Student: What kind of surface does this minibinder cover on its target, the DUF2809 domain-containing protein from Actinomycetes?

The target sequence is: MGRDPSSLCRYQGVFNVVGGLWPLVNRRSFEWVFGPKADEWLMYTVGGLMASLGWVQLAAGGTAEGHRLARRAGTGAAFTLLTIDLIYVPAGRIRPTYLLDAAMEVGWLLAWFRTPQPGSVSAAMSRVRGRRR

The 70-residue starting binder is: SLEREIFIARAVFAKSMLERVVSQLEALLRKYEEEGPEEYAGPIAFLRQLIPIAKDEIREFEEIIAEAEN

The predicted pose of the binder on its target:
């Protein structure tokens, strides 16, 4: 049934859509939490791309190919954002509130590590471990 | 198992990134407790909830790695 991949695509997809749309819909509250952004066009561009990526994840459907693509997009985005947070928060270039994003992004990576892929080590281990329904 | 070794290496790397996140969260908590425990009471309470969750995720990575090594 692939329910774990479908749910993860949906949950991370919503996270990326909401997070991406946040500065586009309400710049003031976004900057209140994460700090002022000098280049609004760049903030909007990243927000739009992040939301678009989330939309792709929501559109993954029930197919193995759709889930594989959504996984690649989701893990790539999570690694990118996490890396930025880990570099620039301690450098003092972005607010410590970005550590919340960092924790969420690692959470998405962990969720993907636990989600089976056909013919993968994680799929085999999930079957052996006997996960609850 | 080159595939298994790659999986383990990726999980170890992700775990190390999470360990850095926890370290930074703990440093931030200490900073707020030292600088203004009443002023930063909200953020302190939030960090005290978040840090154990992140540490639980570290343990999950340890389980994933241990299973892949066996």
């Amino acid at each position: 049934m692939g329910r774990d991949p479908s749910s993860l695509c949906r949950y991370q997809g919503v996270f990326n859509v909401v997070g991406g749309l946040w500065p586009l819909v309400n710049r003031r509250s976004f900057e209140w939490v994460f700090g002022p952004k000098a280049d609004e066009w760049l903030m909007y561009t990243v927000g739009g791309l992040m939301a678009s990526l989330g939309w792709v994840q929501l559109a993954a459907g029930g197919t193995a190919e759709g889930h594989r693509l959504a996984r690649r997009a989701g893990t790539g985005a999570a690694f990118t954002l996490l890396t930025i947070d880990l570099i620039y928060v301690p450098a003092g270039r972005i607010r410590p509130t970005y550590l919340l994003d960092a924790a969420m992004e690692v959470g998405w990576l962990l969720a993907w590590f636990r989600t089976p892929q056909p013919g993968s080590v994680s799929a085999a281990m999930s079957r052996v471990r006997g996960r609850r329904r | 198992s080159l595939e298994r070794e790659i999986f383990i290496a990726r999980a170890v790397f992700a775990k190390s990134m999470l360990e850095r996140v926890v370290s930074q969260l703990e440093a931030l908590l200490r900073k707020y407790e030292e600088e203004g425990p009443e002023e930063y009471a909200g953020p302190i309470a939030f960090l005290r909830q978040l840090i154990p969750i992140a540490k639980d995720e570290i343990r999950e990575f340890e389980e994933i790695i241990a299973e892949a090594e066996n």

Tutor: It covers a helical, largely hydrophobic surface, laying two of its own helices against it. The complexes are modelled and the binding outcomes are predicted from them, so neither is a measurement.

Student: How does the R10F substitution alter the interaction between binder and target?

Tutor: The predicted interaction is greatly diminished. In the starting design, Arg10 on the binder's first helix lies against the target's Phe113. Pairing two aromatic rings may sound attractive, but the mutant has no reliable placement on the target, so there are no new contacts to explain the loss.

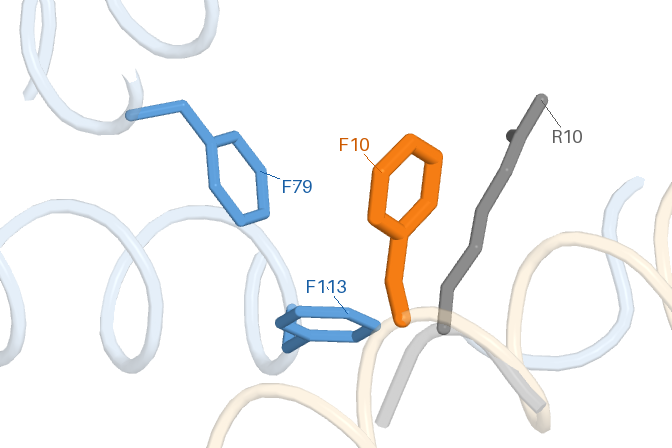
R10F overlaid on the earlier design's pose, with the old side chain gray, the new one orange and the target's Phe79 and Phe113 blue. These views use one predicted model apiece and draw its polar contacts as dashes; the discussion ignores those that don't recur across predictions.

Student: Does the M17N mutant outperform the running best at binding?

Tutor: No, it is predicted to underperform. Met17, on the binder's first helix, reaches across the target's Phe79, Leu82, Thr83 and Leu86. Asparagine is shorter and polar, probably a poor match for that greasy patch, though how this mutant sits is uncertain.

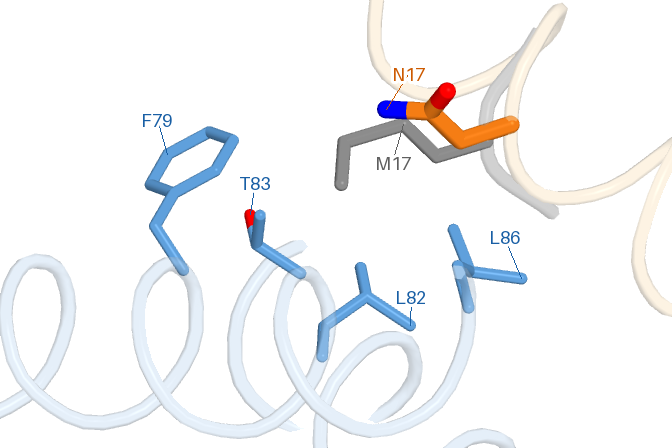
M17N overlaid on the earlier pose, with the target's Phe79, Leu82, Thr83 and Leu86.

Student: Before I put M17S on the order sheet, does it hurt binding?

Tutor: Yes, predicted binding suffers. Again no dependable complex emerges, but a small serine presumably leaves bare much of the patch that methionine covers.

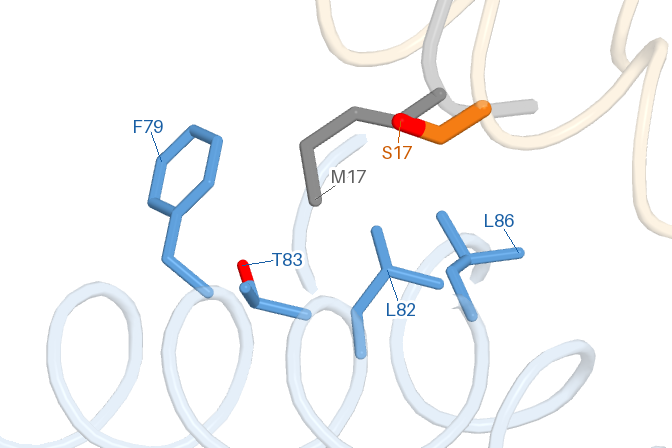
M17S beside the target's Phe79, Leu82, Thr83 and Leu86.

Student: Does I64W favour binding or disfavour it?

Tutor: It disfavours it in the prediction. Ile64, on the binder's second helix, rests against the target's Arg114. Tryptophan may be too bulky there, although its position cannot be pinned down. The starting design remains the running best.

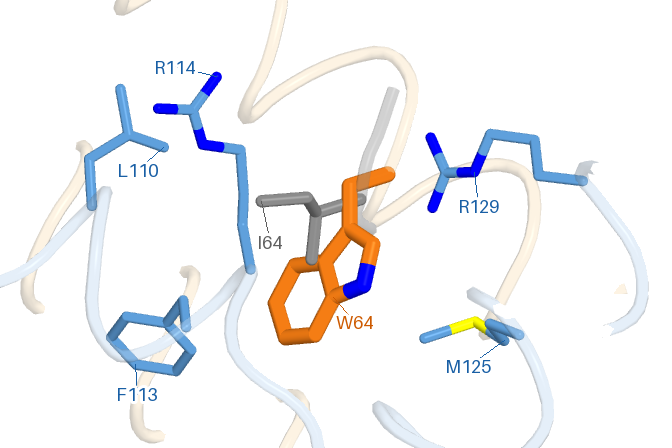
I64W overlaid on the earlier pose, with target residues including Leu110, Phe113 and Arg114.

Student: Does F13L bring about stronger binding than that of the running best?

Tutor: Yes, stronger binding is predicted, and F13L is carried forward. At this first-helix position, both phenylalanine and leucine meet the target's Phe79. Leucine may fit that ring more comfortably while staying hydrophobic, but the unchanged partner does not itself explain the gain.

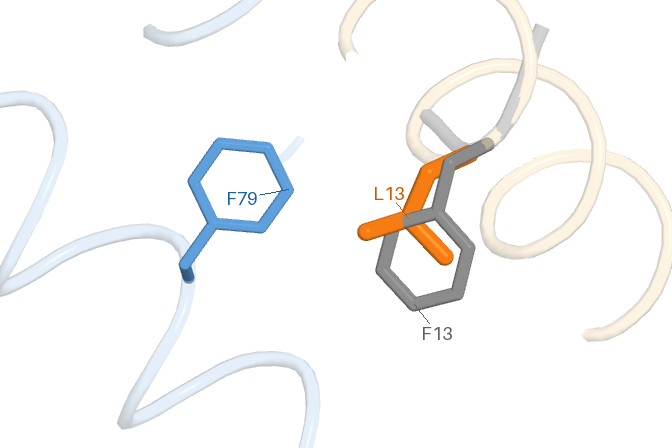
F13L next to the target's Phe79.

Student: What does the F7K substitution do to the interaction?

Tutor: It sharply diminishes the predicted interaction. In the running best, Phe7 near the start of the binder's first helix touches the target's Phe113 and Ser122. With lysine, the model finds no convincing arrangement. Trading a flat aromatic face for a flexible, charged chain probably costs the packing against Phe113.

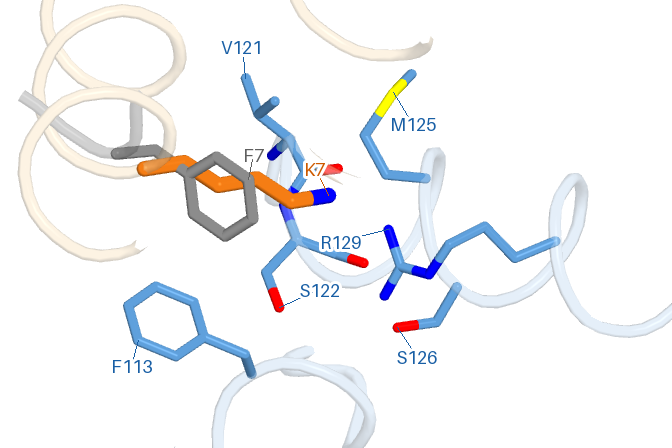
F7K overlaid on the earlier pose, with target residues including Phe113, Val121 and Ser122.

Student: Does the Q24F mutant bind better than the running best?

Tutor: No, it is expected to underperform by a wide margin. Gln24, on the binder's first helix, sits against the target's Pro90 and Leu99. Those neighbours are nonpolar, yet a rigid ring may not fit where the slimmer glutamine does. That is an inference, as the mutant's placement is unresolved.

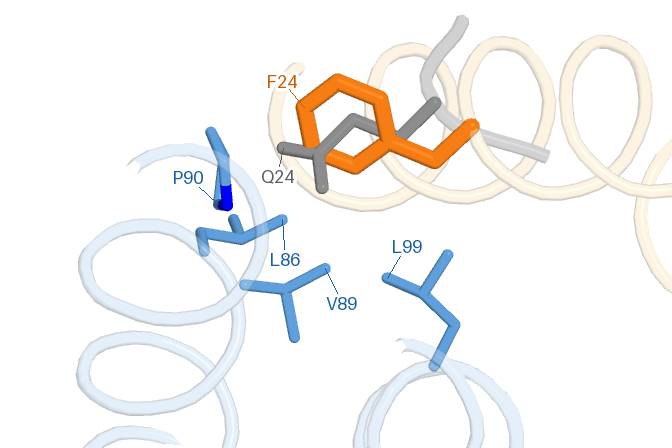
Q24F among the target's Leu86, Val89, Pro90 and Leu99.

Student: If I were to order A68I, would it hurt binding?

Tutor: Yes, computed binding suffers badly. Ala68, near the end of the binder's second helix, only grazes the target's Met125, and the mutant gives no trustworthy complex. Isoleucine is larger and less suited to helices than alanine, but so faint a contact does not explain so large a loss.

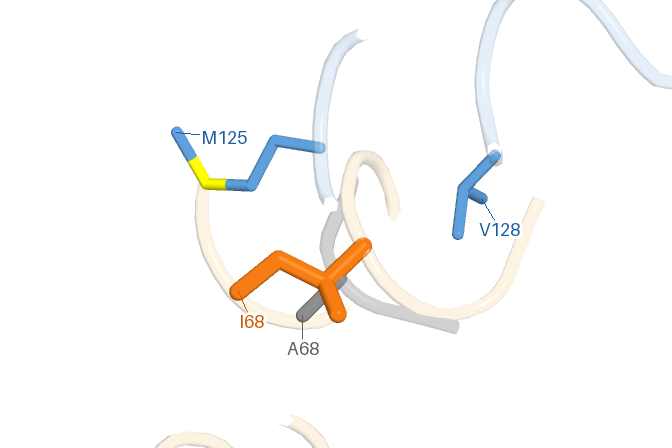
A68I with the target's Met125 and Val128.

Student: Is L25K favourable or unfavourable for binding?

Tutor: Strongly unfavourable, according to the prediction. Leu25, on the binder's first helix, makes a hydrophobic contact with the target's Leu99. The mutant cannot be placed with confidence, plausibly because lysine would bring a charge into nonpolar surroundings.

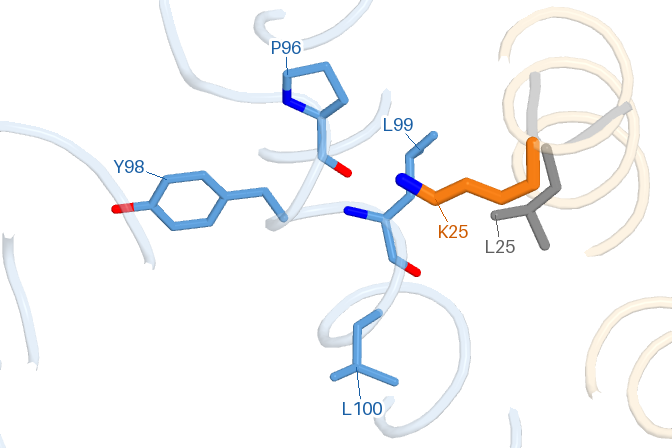
L25K overlaid on the earlier pose, with the target's Pro96, Tyr98, Leu99 and Leu100.

Student: Does F7W give stronger binding than the running best?

Tutor: No, predicted binding roughly matches it. Tryptophan keeps the contact with the target's Phe113 and touches Val121 in place of Ser122, while the binder's Glu67 gains a salt bridge to the target's Arg129. Another aromatic side chain seems acceptable here, but it brings no clear advantage, so Phe7 stays.

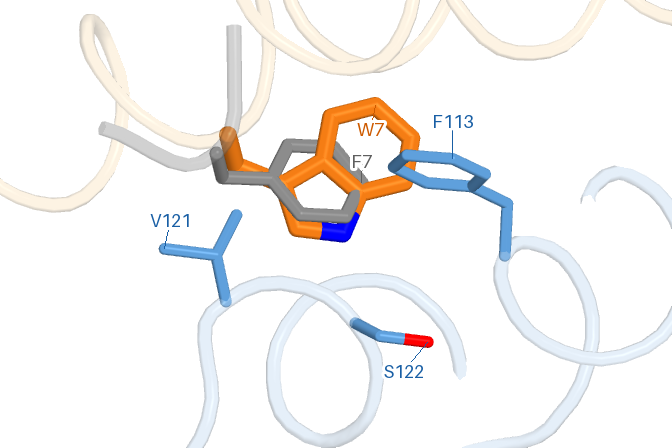
F7W beside the target's Phe113, Val121 and Ser122.

Student: How does A11V change the interaction?

Tutor: The modelled interaction is diminished. Alanine and valine both touch the target's Phe113 from the first helix. Elsewhere, the binder's Ile64 gains a contact with the target's Arg114, but the binder's Val21 loses the target's Ala102 and Ala103. The branched valine may nudge the helix enough to loosen packing farther along.

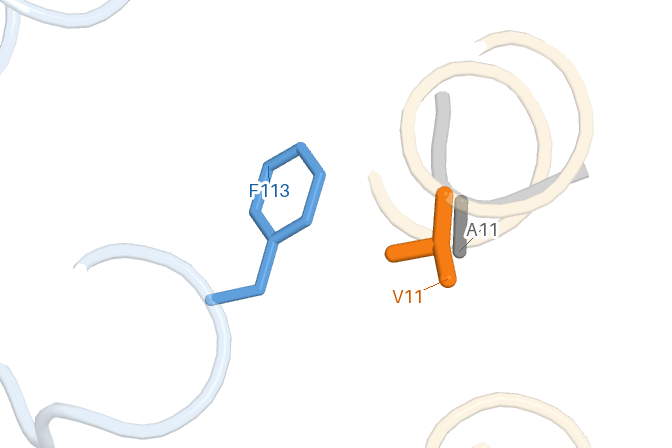
A11V against the target's Phe113.

Student: Does the F7M mutant outperform the running best?

Tutor: No, it falls far short in the prediction. Phe7 of the binder contacts the target's Phe113 and Ser122, whereas the methionine mutant has no well-defined position. Taken with lysine and tryptophan, this suggests that the site needs an aromatic ring, and that hydrophobicity alone is insufficient.

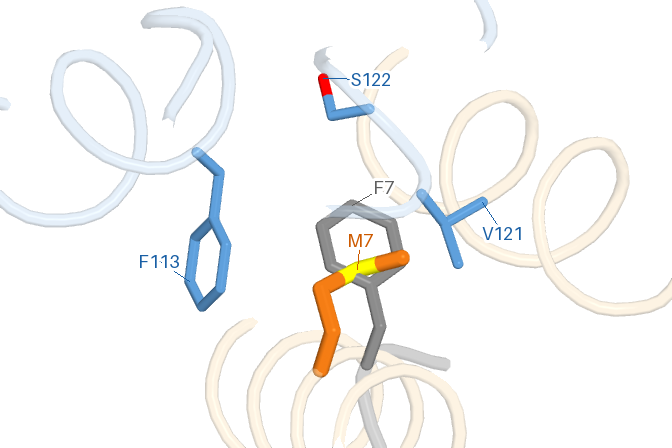
F7M with the target's Phe113, Val121 and Ser122.

Student: Before M17V goes on the order sheet, does it harm binding?

Tutor: Yes, predicted binding suffers severely, and no reliable complex is found. Valine is hydrophobic, but it is short and branches close to the backbone. Like asparagine and serine, it probably lacks methionine's reach across the target's Phe79, Leu82, Thr83 and Leu86.

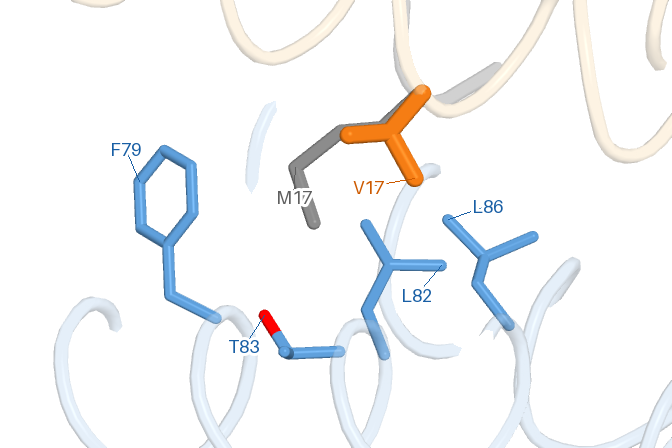
M17V overlaid on the earlier pose, with the target's Phe79, Leu82, Thr83 and Leu86.

Student: Does E63D favour binding or disfavour it?

Tutor: Neither, it seems from the prediction. This second-helix position makes no lasting contact with the target as glutamate or as aspartate, and the negative charge is preserved. The running best still carries only F13L.

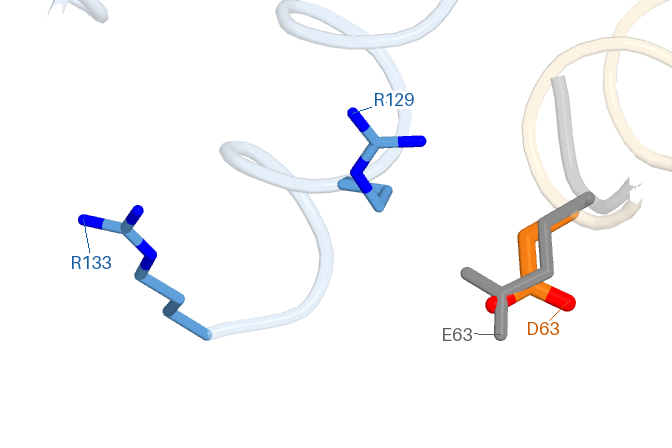
E63D with the target's Arg129 and Arg133.

Student: Does A54L lead to stronger binding than that of the running best?

Tutor: Yes, much stronger binding is predicted. Ala54, on the binder's second helix, has no consistent contact with the target, whereas leucine reaches the target's Ala103. The binder's Val21 gives up its own contact with that residue. A target alanine leaves room above its small side chain, and leucine plausibly fills that space with nonpolar surface. A54L joins F13L in the running best.

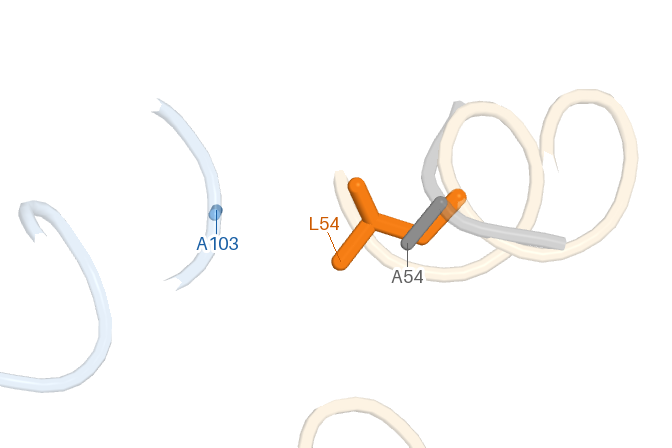
A54L next to the target's Ala103.

Student: How does the R10E substitution affect the interaction?

Tutor: It leaves the predicted interaction about the same, so Arg10 is kept. Glutamate still lies against the target's Phe113. The binder's Gln24 gains a hydrogen bond to the backbone of the target's Leu86, and the binder's Glu3 loses touch with the target's Val121. Positive charge therefore seems dispensable. Given the result with phenylalanine on the starting design, a flexible, polar side chain may be what suits this position.

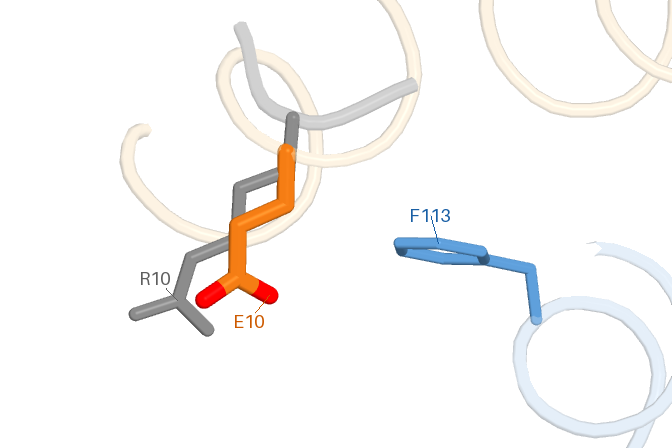
R10E beside the target's Phe113.

Student: With Leu54 now in the binder, does F7M outperform the running best?

Tutor: No, it is again predicted to underperform heavily. This time methionine is seen touching the target's Phe113, as phenylalanine does, while the binder's Glu3 loses its contact with the target's Val121. Merely reaching Phe113 appears insufficient, which fits a preference for a broad aromatic face.

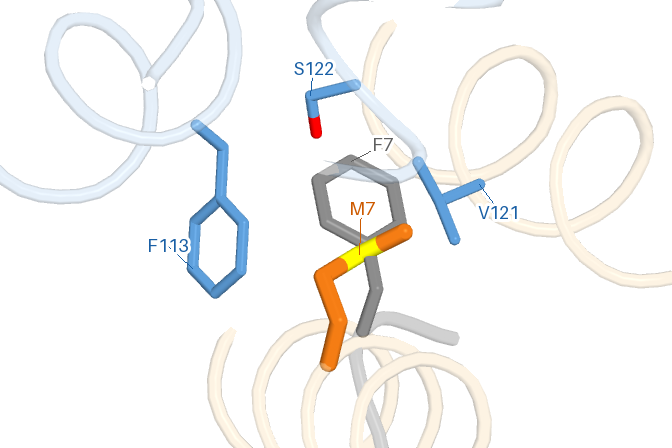
F7M near the target's Phe113, Val121 and Ser122.

Student: Before I add L18A to the order sheet, does it hurt binding?

Tutor: No, it is actually predicted to help, and it is carried forward. Alanine keeps leucine's contact with the target's Val106, and other first-helix residues gain contacts. The binder's Arg10 hydrogen-bonds to the target's Thr75, its Ala14 meets the target's Leu109, and its Gln24 hydrogen-bonds to the backbone of the target's Leu86. The smaller side chain may let the helix settle closer. Whether this depends on Leu54 is unknown, since L18A appears only alongside it.

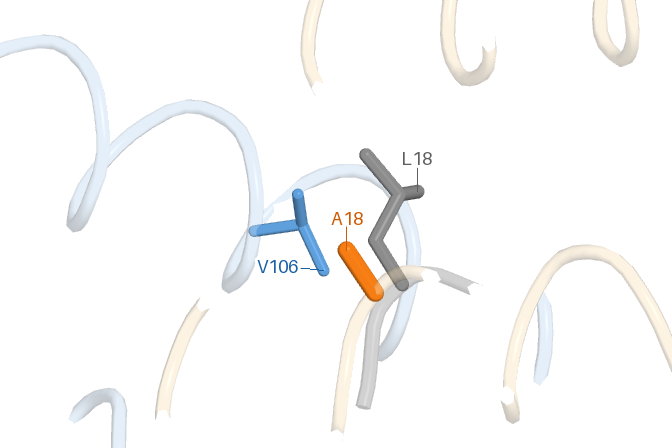
L18A against the target's Val106.

Student: Does A14W work for binding or against it?

Tutor: Heavily against it, in the prediction. Ala14, on the binder's first helix, nestles against the target's Phe79 and Leu109. Tryptophan keeps Leu109 and reaches the target's Thr75 and Phe113, but loses Phe79. The hydrogen bonds from the binder's Arg10 and Gln24 disappear, as does the contact of its Phe61 with Leu109, although its Glu60 gains packing against the target's Arg114. The large ring probably props apart a close-fitting region, and Ala14 stays.

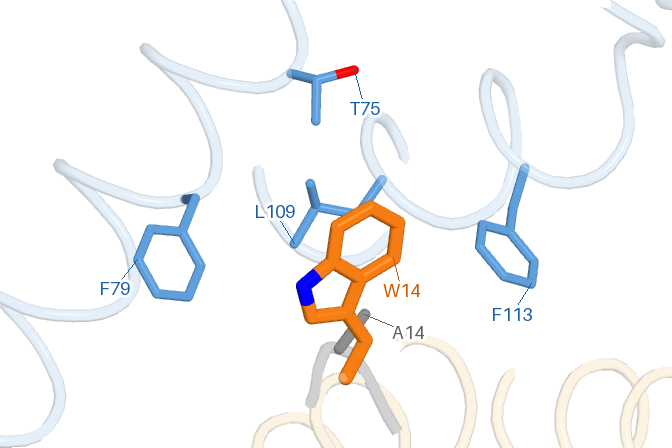
A14W among the target's Thr75, Phe79, Leu109 and Phe113.

Student: Which design comes out best overall?

Tutor: F13L+A54L+L18A, which has a confidently modelled interface and is predicted to bind far better than the start.

Its sequence is: SLEREIFIARAVLAKSMAERVVSQLEALLRKYEEEGPEEYAGPIAFLRQLIPILKDEIREFEEIIAEAEN

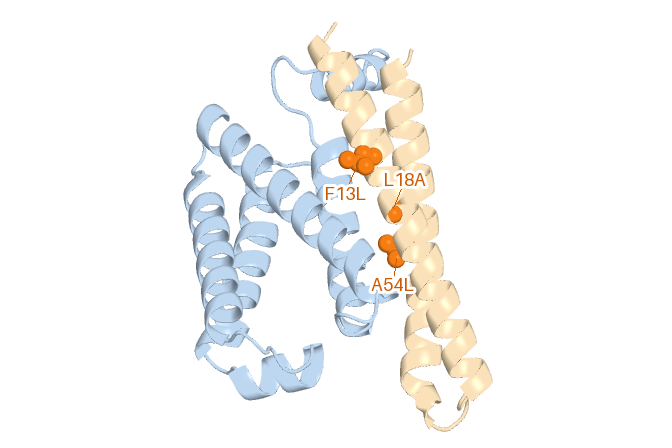
The whole final complex, with the target pale blue, the binder pale orange and the side chains changed by F13L+A54L+L18A as orange spheres.

Student: So what does this target want from a binder?

Tutor: The predictions favour close hydrophobic packing, with each side chain sized to its site. On the binder's first helix, that means an aromatic ring at position 7 for the target's Phe113, leucine at 13 for its Phe79, a long, flexible methionine at 17 for the patch from Phe79 to Leu86, and leucine at 25 for its Leu99. Alanine is preferred at binder positions 11, 14 and 18, with a flexible polar residue at 10 and glutamine at 24.

On the second helix, they favour leucine at 54, which in the final complex covers the target's Ala103 and Val106. Farther along, the binder's Phe61 and Ile64 lie over the target's stretch from Leu109 to Arg114, and the binder's Glu60 forms a salt bridge with Arg114, though no substitution probes 60 or 61.

In the binder, the predictions argue against losing the ring at 7, shortening 17, putting lysine at 25, placing phenylalanine at 10 or 24, or adding bulk at 11, 14, 64 or 68. They favour a larger side chain where there seems to be a gap to fill, and small ones where binder and target already lie close.